The target is a DUF4369 domain-containing protein from Bacteroidaceae.

Target sequence: MTLVLLASCSEKYTIAGSSSQSSLDGKMAYIKLMEDNIYVPIDSCEVIHGQFIMSGVVDTVRFVSLFMDSDNFIPLVLEQGEISVSLANSSVKVTGTPLNEVLYSFLTSRDSLMMLINELPMKESKMYLDGYTQDEIDVELGRESAELNTALDKLETNFILNNSENILGVSWFMELCNSVRARFGYPTTTPQIDEIYGRAPESFRKNPAVEAYMKLVNGGH

Starting minibinder: MTADELRVGRAILRELRDVRRANGGRLGRWQFKQIVASYAAAYSGNSDVPDDLVTEAYRRFMAMDPDDDDSESAEAVITALARIIREAAEARR

Modelled complex:
Amino acid sequence: MTLVLLASCSEKYTIAGSSSQSSLDGKMAYIKLMEDNIYVPIDSCEVIHGQFIMSGVVDTVRFVSLFMDSDNFIPLVLEQGEISVSLANSSVKVTGTPLNEVLYSFLTSRDSLMMLINELPMKESKMYLDGYTQDEIDVELGRESAELNTALDKLETNFILNNSENILGVSWFMELCNSVRARFGYPTTTPQIDEIYGRAPESFRKNPAVEAYMKLVNGGH
Amino acid sequence: MTADELRVGRAILRELRDVRRANGGRLGRWQFKQIVASYAAAYSGNSDVPDDLVTEAYRRFMAMDPDDDDSESAEAVITALARIIREAAEARR
């Protein structure tokens, strides 16, 4: 009786979402998992009147993406509980479960820094109009750019290492590696990637995705 | 110049063109230097790029037509960028 009944109980996720974008009505929302460099759909539902709901069993916690079109590709964690997704104009909010709260706290901070970095070219134009010399602009914006990029690198490094024992750490580390690979056109590392790899626990370094990437870096010479 | 250094130079040029295009044809020297330094850091661990070489590469790059793919001008810029990468790597040693 008791052990069989307990074994049949399982953790469940519910994803409940809302969108102010009427263009999404009638589209399918998919949960996709990255496997072997291919996004594989693992759940779906229809968007009706700006709302969607999906539920299922959590056999293992997974880092996934909610996809509705090329402009609506939203990272989240499939974990036990009620996951709330809000799509408002130019913002995305995922709340309700512990790892999604951690993820979206990080993404909000990251987006704030990236917004400041992306505003620097406009600030340069304003400084020219205000009569600053090229040398003055170079000094000030060079300093500001260096500070913001250092803060961004530190934010990402801390996020990965503080989450090195859950799915978020490895998942975001692989996002960094894939971004570097795309940027350079071949697999390689950066000082940031090397720092994370060296400071991370052995279990992180032995993760199959991490090992596979590092083999590509080492075998490419 | 090694093949690896030239490959990095081509990657830098591609990014510089993309950023310049996104900024309406504008690219400040501060941003040019930041991009070059980030590739130097990735390549050799040394982001401290020589200022005189950066300034000369910047002049050559900004003289290129942003919409035209002049292979002679592009190769000159790629070579200048690869030299910056090489010199940052050698200074690290």

All structures here were predicted, and every binding outcome was computed from them rather than measured.

## Variant 1: Trp30→Arg

Trp30→Arg, in the binder's second helix, made the modelled interaction much weaker. Tryptophan had rested against target Leu120, Asp138, Leu141 and Ser145 and hydrogen-bonded to Glu124; with arginine, the binder could not be placed reliably. A flexible, charged chain probably substitutes poorly for a ring beside leucines. The starting sequence remained the working design.

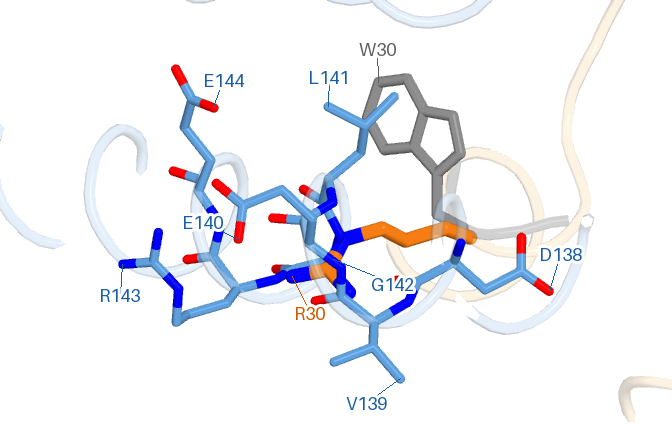
Trp30→Arg overlaid on the earlier pose, with the old side chain gray, the new one orange and target residues Asp138 to Glu144 blue. Only one of the repeated predictions is pictured each time, with dashes for its possible hydrogen bonds; the text goes by what most predictions agree on, which may be fewer bonds.

## Variant 2: Arg29→Val, Ser38→Ala

Together, Arg29→Val and Ser38→Ala in helix 2 underperformed badly in silico. Valine still lay against target Asp138 but lost arginine's salt bridge, while alanine gave up serine's hydrogen bond to target Arg183. Either polar loss could have been responsible.

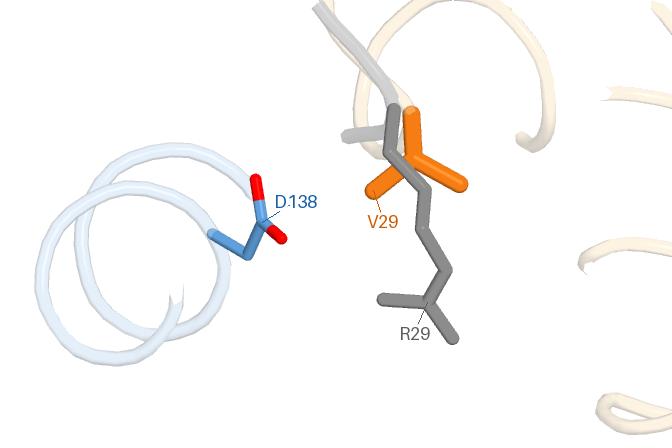
Arg29→Val beside target Asp138.

## Variant 3: Glu15→Tyr

Glu15→Tyr, in helix 1, was expected to hurt greatly. Glutamate had formed a salt bridge with target Arg183, which neutral tyrosine cannot reproduce. No dependable binding arrangement emerged, suggesting that the charge pair helped anchor the binder.

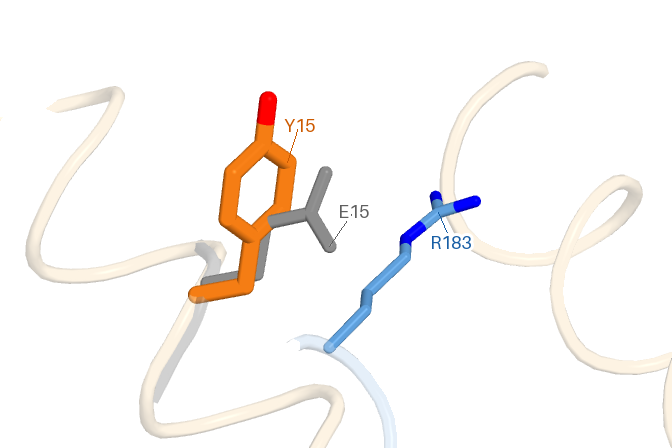
Glu15→Tyr superimposed on the earlier pose, near target Arg183.

## Variant 4: Arg7→Ala, Tyr39→Arg

The modelled interaction weakened sharply with Arg7→Ala in helix 1 and Tyr39→Arg in helix 2. Binder Arg7 had leaned on target Tyr186, and binder Tyr39 on target Arg183 and Phe184; the variant's placement was uncertain. Lost packing at either site, or repulsion between the new arginine and target Arg183, might explain this.

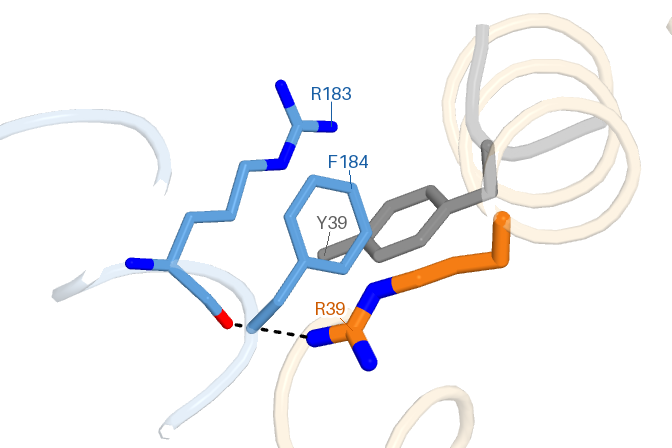
Tyr39→Arg with target Arg183 and Phe184.

## Variant 5: Gln34→Phe

Gln34→Phe, in helix 2, left the modelled interaction about the same and was not kept. Glutamine had only grazed target Ser145 and Asn149, whereas phenylalanine settled against Asn149. A hydrophobic ring may have little to gain on so polar a surface.

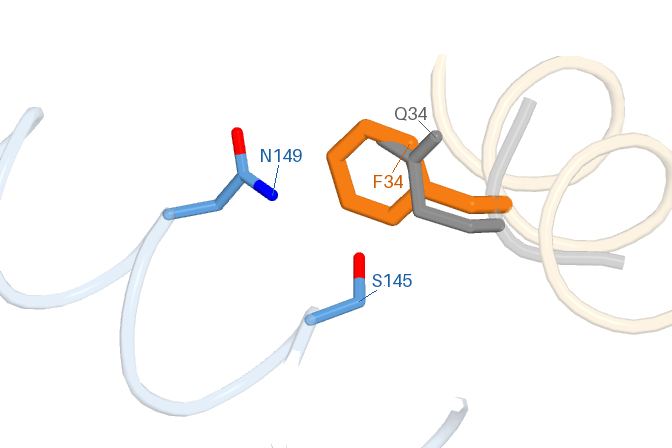
Gln34→Phe near target Ser145 and Asn149.

## Variant 6: Arg29→Lys, Tyr39→Phe

With Arg29→Lys and Tyr39→Phe in helix 2, the binder outperformed the working design in silico. Lysine only brushed target Asp138, losing the salt bridge, while phenylalanine preserved tyrosine's packing against target Arg183 and Phe184. Neither that bridge nor the tyrosine hydroxyl appeared essential, though the contacts did not explain the gain or reveal which mutation supplied it. Both entered the working design.

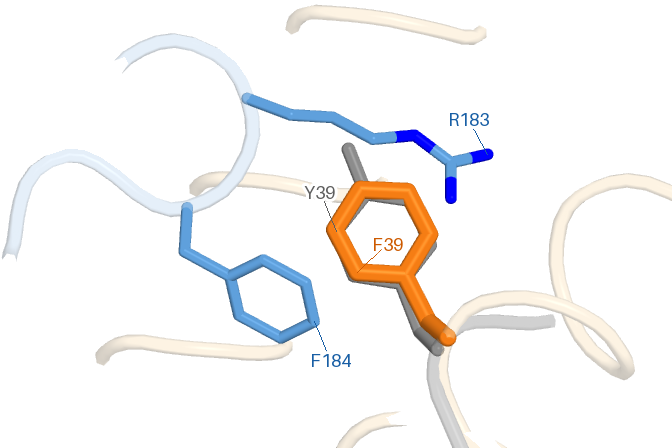
Tyr39→Phe beside target Arg183 and Phe184.

## Variant 7: Gly28→Phe, Gln34→Phe

Pairing Gly28→Phe, in the loop before helix 2, with Gln34→Phe was expected to hurt severely. Glycine had skimmed target Glu124, and glutamine target Ser145 and Asn149; afterward, no trustworthy complex was predicted. Because Gln34→Phe alone had been neutral in the starting design, the loop mutation was the likelier cause, perhaps through crowding or loss of glycine's backbone freedom.

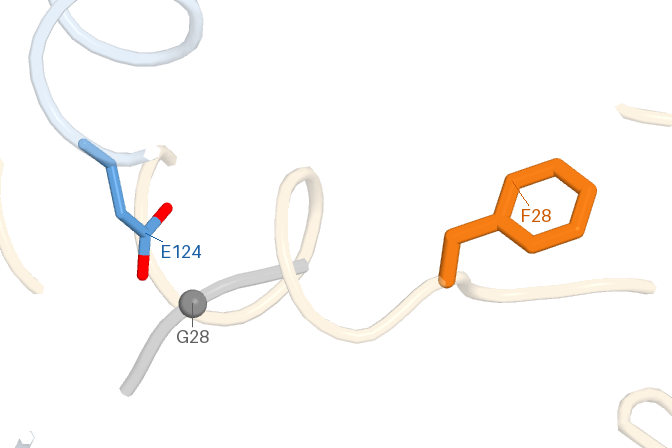
Gly28→Phe mapped onto the earlier pose, near target Glu124.

## Variant 8: Lys29→Glu, Trp30→Ala

The neighboring helix 2 mutations Lys29→Glu and Trp30→Ala gave a far weaker modelled interaction. Lysine had lightly touched target Asp138, and tryptophan had covered a patch including target Leu120, Pro121 and Leu141. The variant had no well-defined docking position. Removing the ring plausibly left that patch bare, although glutamate may also have repelled target Asp138.

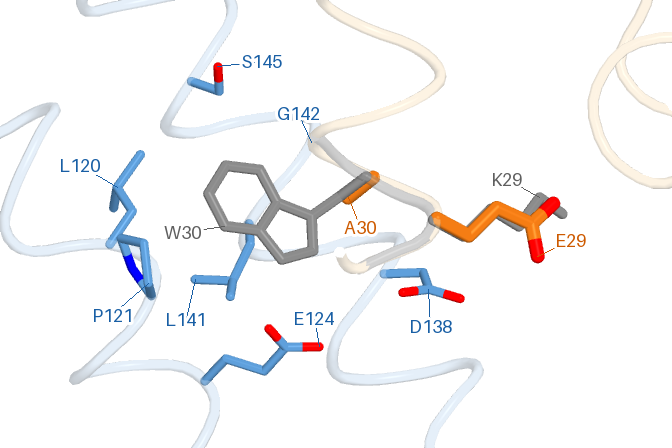
Lys29→Glu and Trp30→Ala on the earlier pose, with target residues including Leu120, Glu124, Asp138 and Leu141.

## Variant 9: Glu15→Phe, Asn23→Ile

In helix 1, Glu15→Phe with Asn23→Ile underperformed by a wide margin in silico. Glutamate had paired with target Arg183, while asparagine had scarcely reached target Pro121; the new contacts could not be assigned reliably. As with Glu15→Tyr, losing the salt bridge was a likely cause, though isoleucine may have contributed.

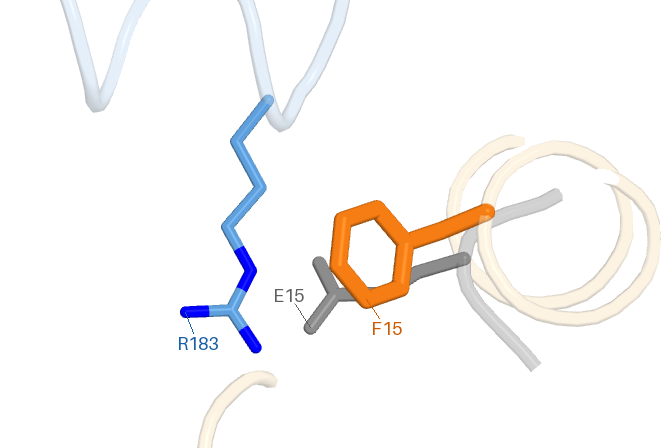
Glu15→Phe near target Arg183.

## Variant 10: Leu6→Glu

Leu6→Glu, in helix 1, made no appreciable difference in silico and was not adopted. Neither side chain made a persistent contact with the target, which probably explains why so large a chemical change mattered so little.

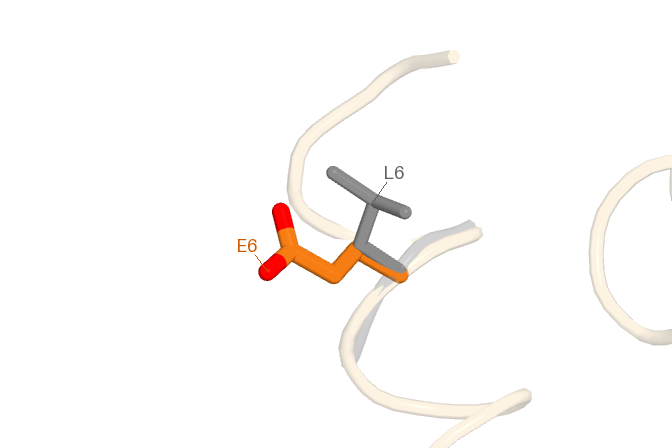
Leu6→Glu, with no target residue close enough to show.

## Variant 11: Gln34→Tyr

Gln34→Tyr in helix 2 was expected neither to help nor to hurt. Tyrosine replaced glutamine's glancing contacts with packing and a hydrogen bond to target Asn149. An exposed hydrogen bond often merely replaces one with water, which may have applied here. Glutamine stayed.

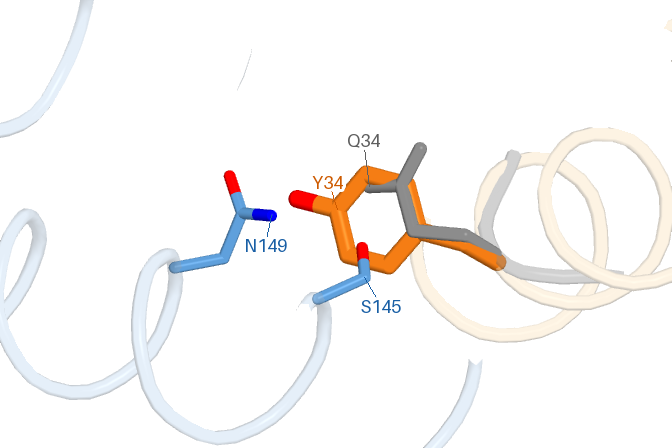
Gln34→Tyr beside target Ser145 and Asn149.

## Variant 12: Ala42→Tyr

The modelled interaction became much weaker with Ala42→Tyr in helix 2. Alanine had nestled against target Phe184 and Thr190. Tyrosine kept both and reached target Val180, while binder Trp30 gained a backbone hydrogen bond to target Asp138. These additions did not explain the decline; the bulky ring may have disturbed a close fit.

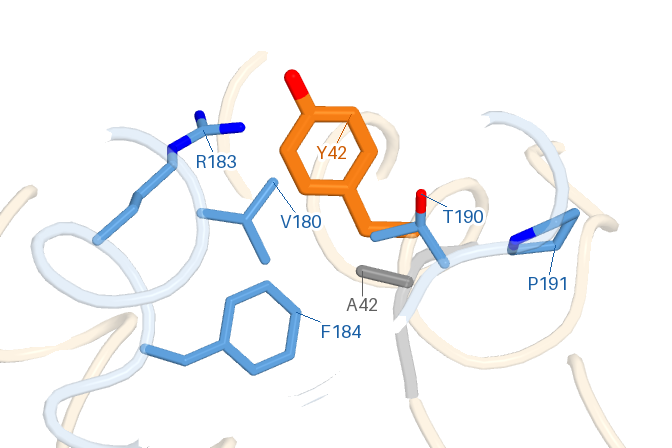
Ala42→Tyr among target Val180, Arg183, Phe184, Thr190 and Pro191.

## Variant 13: Arg7→Gln, Ala42→Leu

Arg7→Gln in helix 1, combined with Ala42→Leu in helix 2, underperformed in silico. Glutamine maintained the contact with target Tyr186, and leucine added target Arg183 to alanine's partners. The result fitted a preference for a small residue at binder position 42, but the lost charge at position 7 could also have mattered.

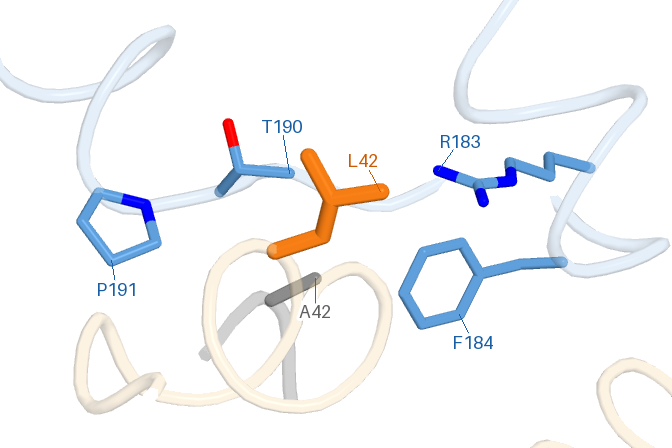
Ala42→Leu with target Arg183, Phe184, Thr190 and Pro191.

## Variant 14: Ile35→Leu, Ser38→Asn

Ile35→Leu and Ser38→Asn, both in helix 2, were expected to hurt substantially. Target Arg183 lost its faint contact with isoleucine and its hydrogen bond with serine; asparagine bonded to target Asn149 instead. Binder Gln34 gained hydrogen bonds to target Ser145 and the Ala146 backbone, while binder Ala11 lost its packing against target Phe184. The pair may have drawn the binder away from a more valuable patch.

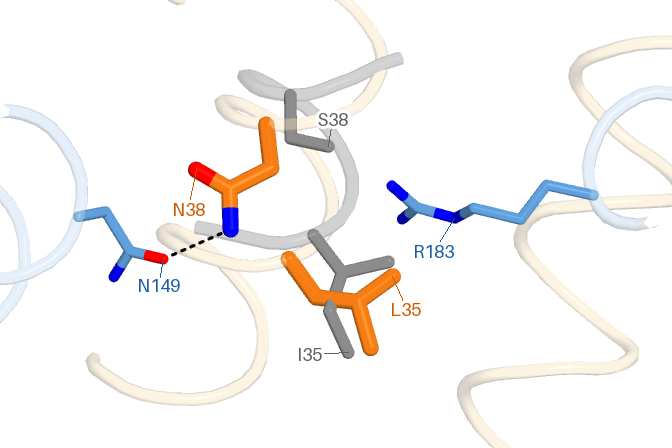
Ile35→Leu and Ser38→Asn with target Asn149 and Arg183.

## Variant 15: Arg7→Lys

Arg7→Lys in helix 1 performed on a par with the working design in silico, so arginine remained. Both side chains lay against target Tyr186, and their shared length and positive charge probably made them interchangeable.

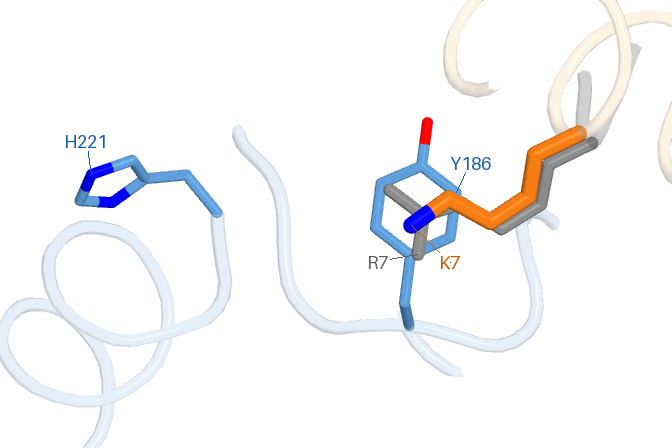
Arg7→Lys near target Tyr186 and His221.

## Variant 16: Trp30→Phe

Trp30→Phe in helix 2 made the modelled interaction stronger and joined the working design. Tryptophan had touched target Leu120, Pro121, Asp138, Leu141 and Ser145 and hydrogen-bonded to Glu124. Phenylalanine sat against target Glu124, Leu141 and Gly142, bonding to Glu124 through its own backbone. Binder Lys29 gained a backbone hydrogen bond to that glutamate and contact with target Gln134, while binder Gln31 met target Pro121. The smaller ring perhaps let the start of the helix settle closer to the carboxylate.

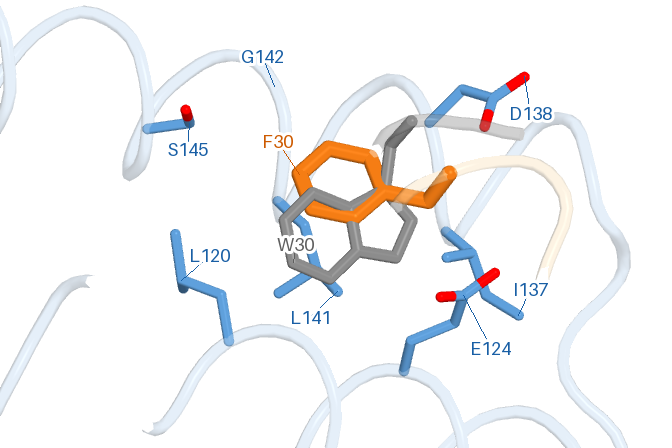
Trp30→Phe amid target residues including Leu120, Glu124, Leu141 and Gly142.

## The final design

The best design carried Arg29→Lys, Trp30→Phe and Tyr39→Phe. It far outperformed the starting binder in silico, and its interface was predicted with confidence.

Final sequence: MTADELRVGRAILRELRDVRRANGGRLGKFQFKQIVASFAAAYSGNSDVPDDLVTEAYRRFMAMDPDDDDSESAEAVITALARIIREAAEARR

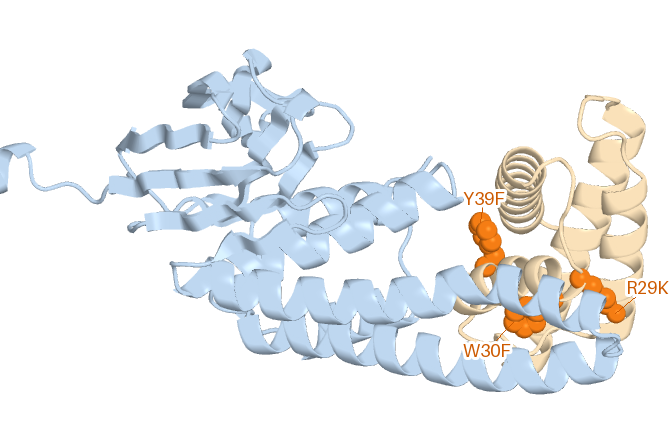
The final complex, with the target pale blue, the binder pale orange and side chains that differ from the start as orange spheres.

## What this target wants

The predictions favored a binder that engaged two patches. At the first, target Arg183 was held by an acid at binder position 15 and a small hydrogen-bonding serine at 38. An aromatic ring at binder position 39 covered target Arg183 and Phe184, while the compact binder residues Val8, Ala11 and Ala42 also lay against Phe184. Nearby, arginine or lysine at binder position 7 suited target Tyr186.

At the second patch, around target Glu124 and Leu141, the predictions favored an aromatic residue at binder position 30, phenylalanine over tryptophan, with the backbone of binder residues 29 to 31 hydrogen-bonded to target Glu124.

The clearest changes to avoid were trading the binder's ring at 30 for arginine, replacing its acid at 15 with a ring, and adding bulk at 42. Paired mutations also cast doubt on enlarging binder Gly28 or replacing Ser38. Aromatic residues at binder position 34 added contacts without any predicted benefit.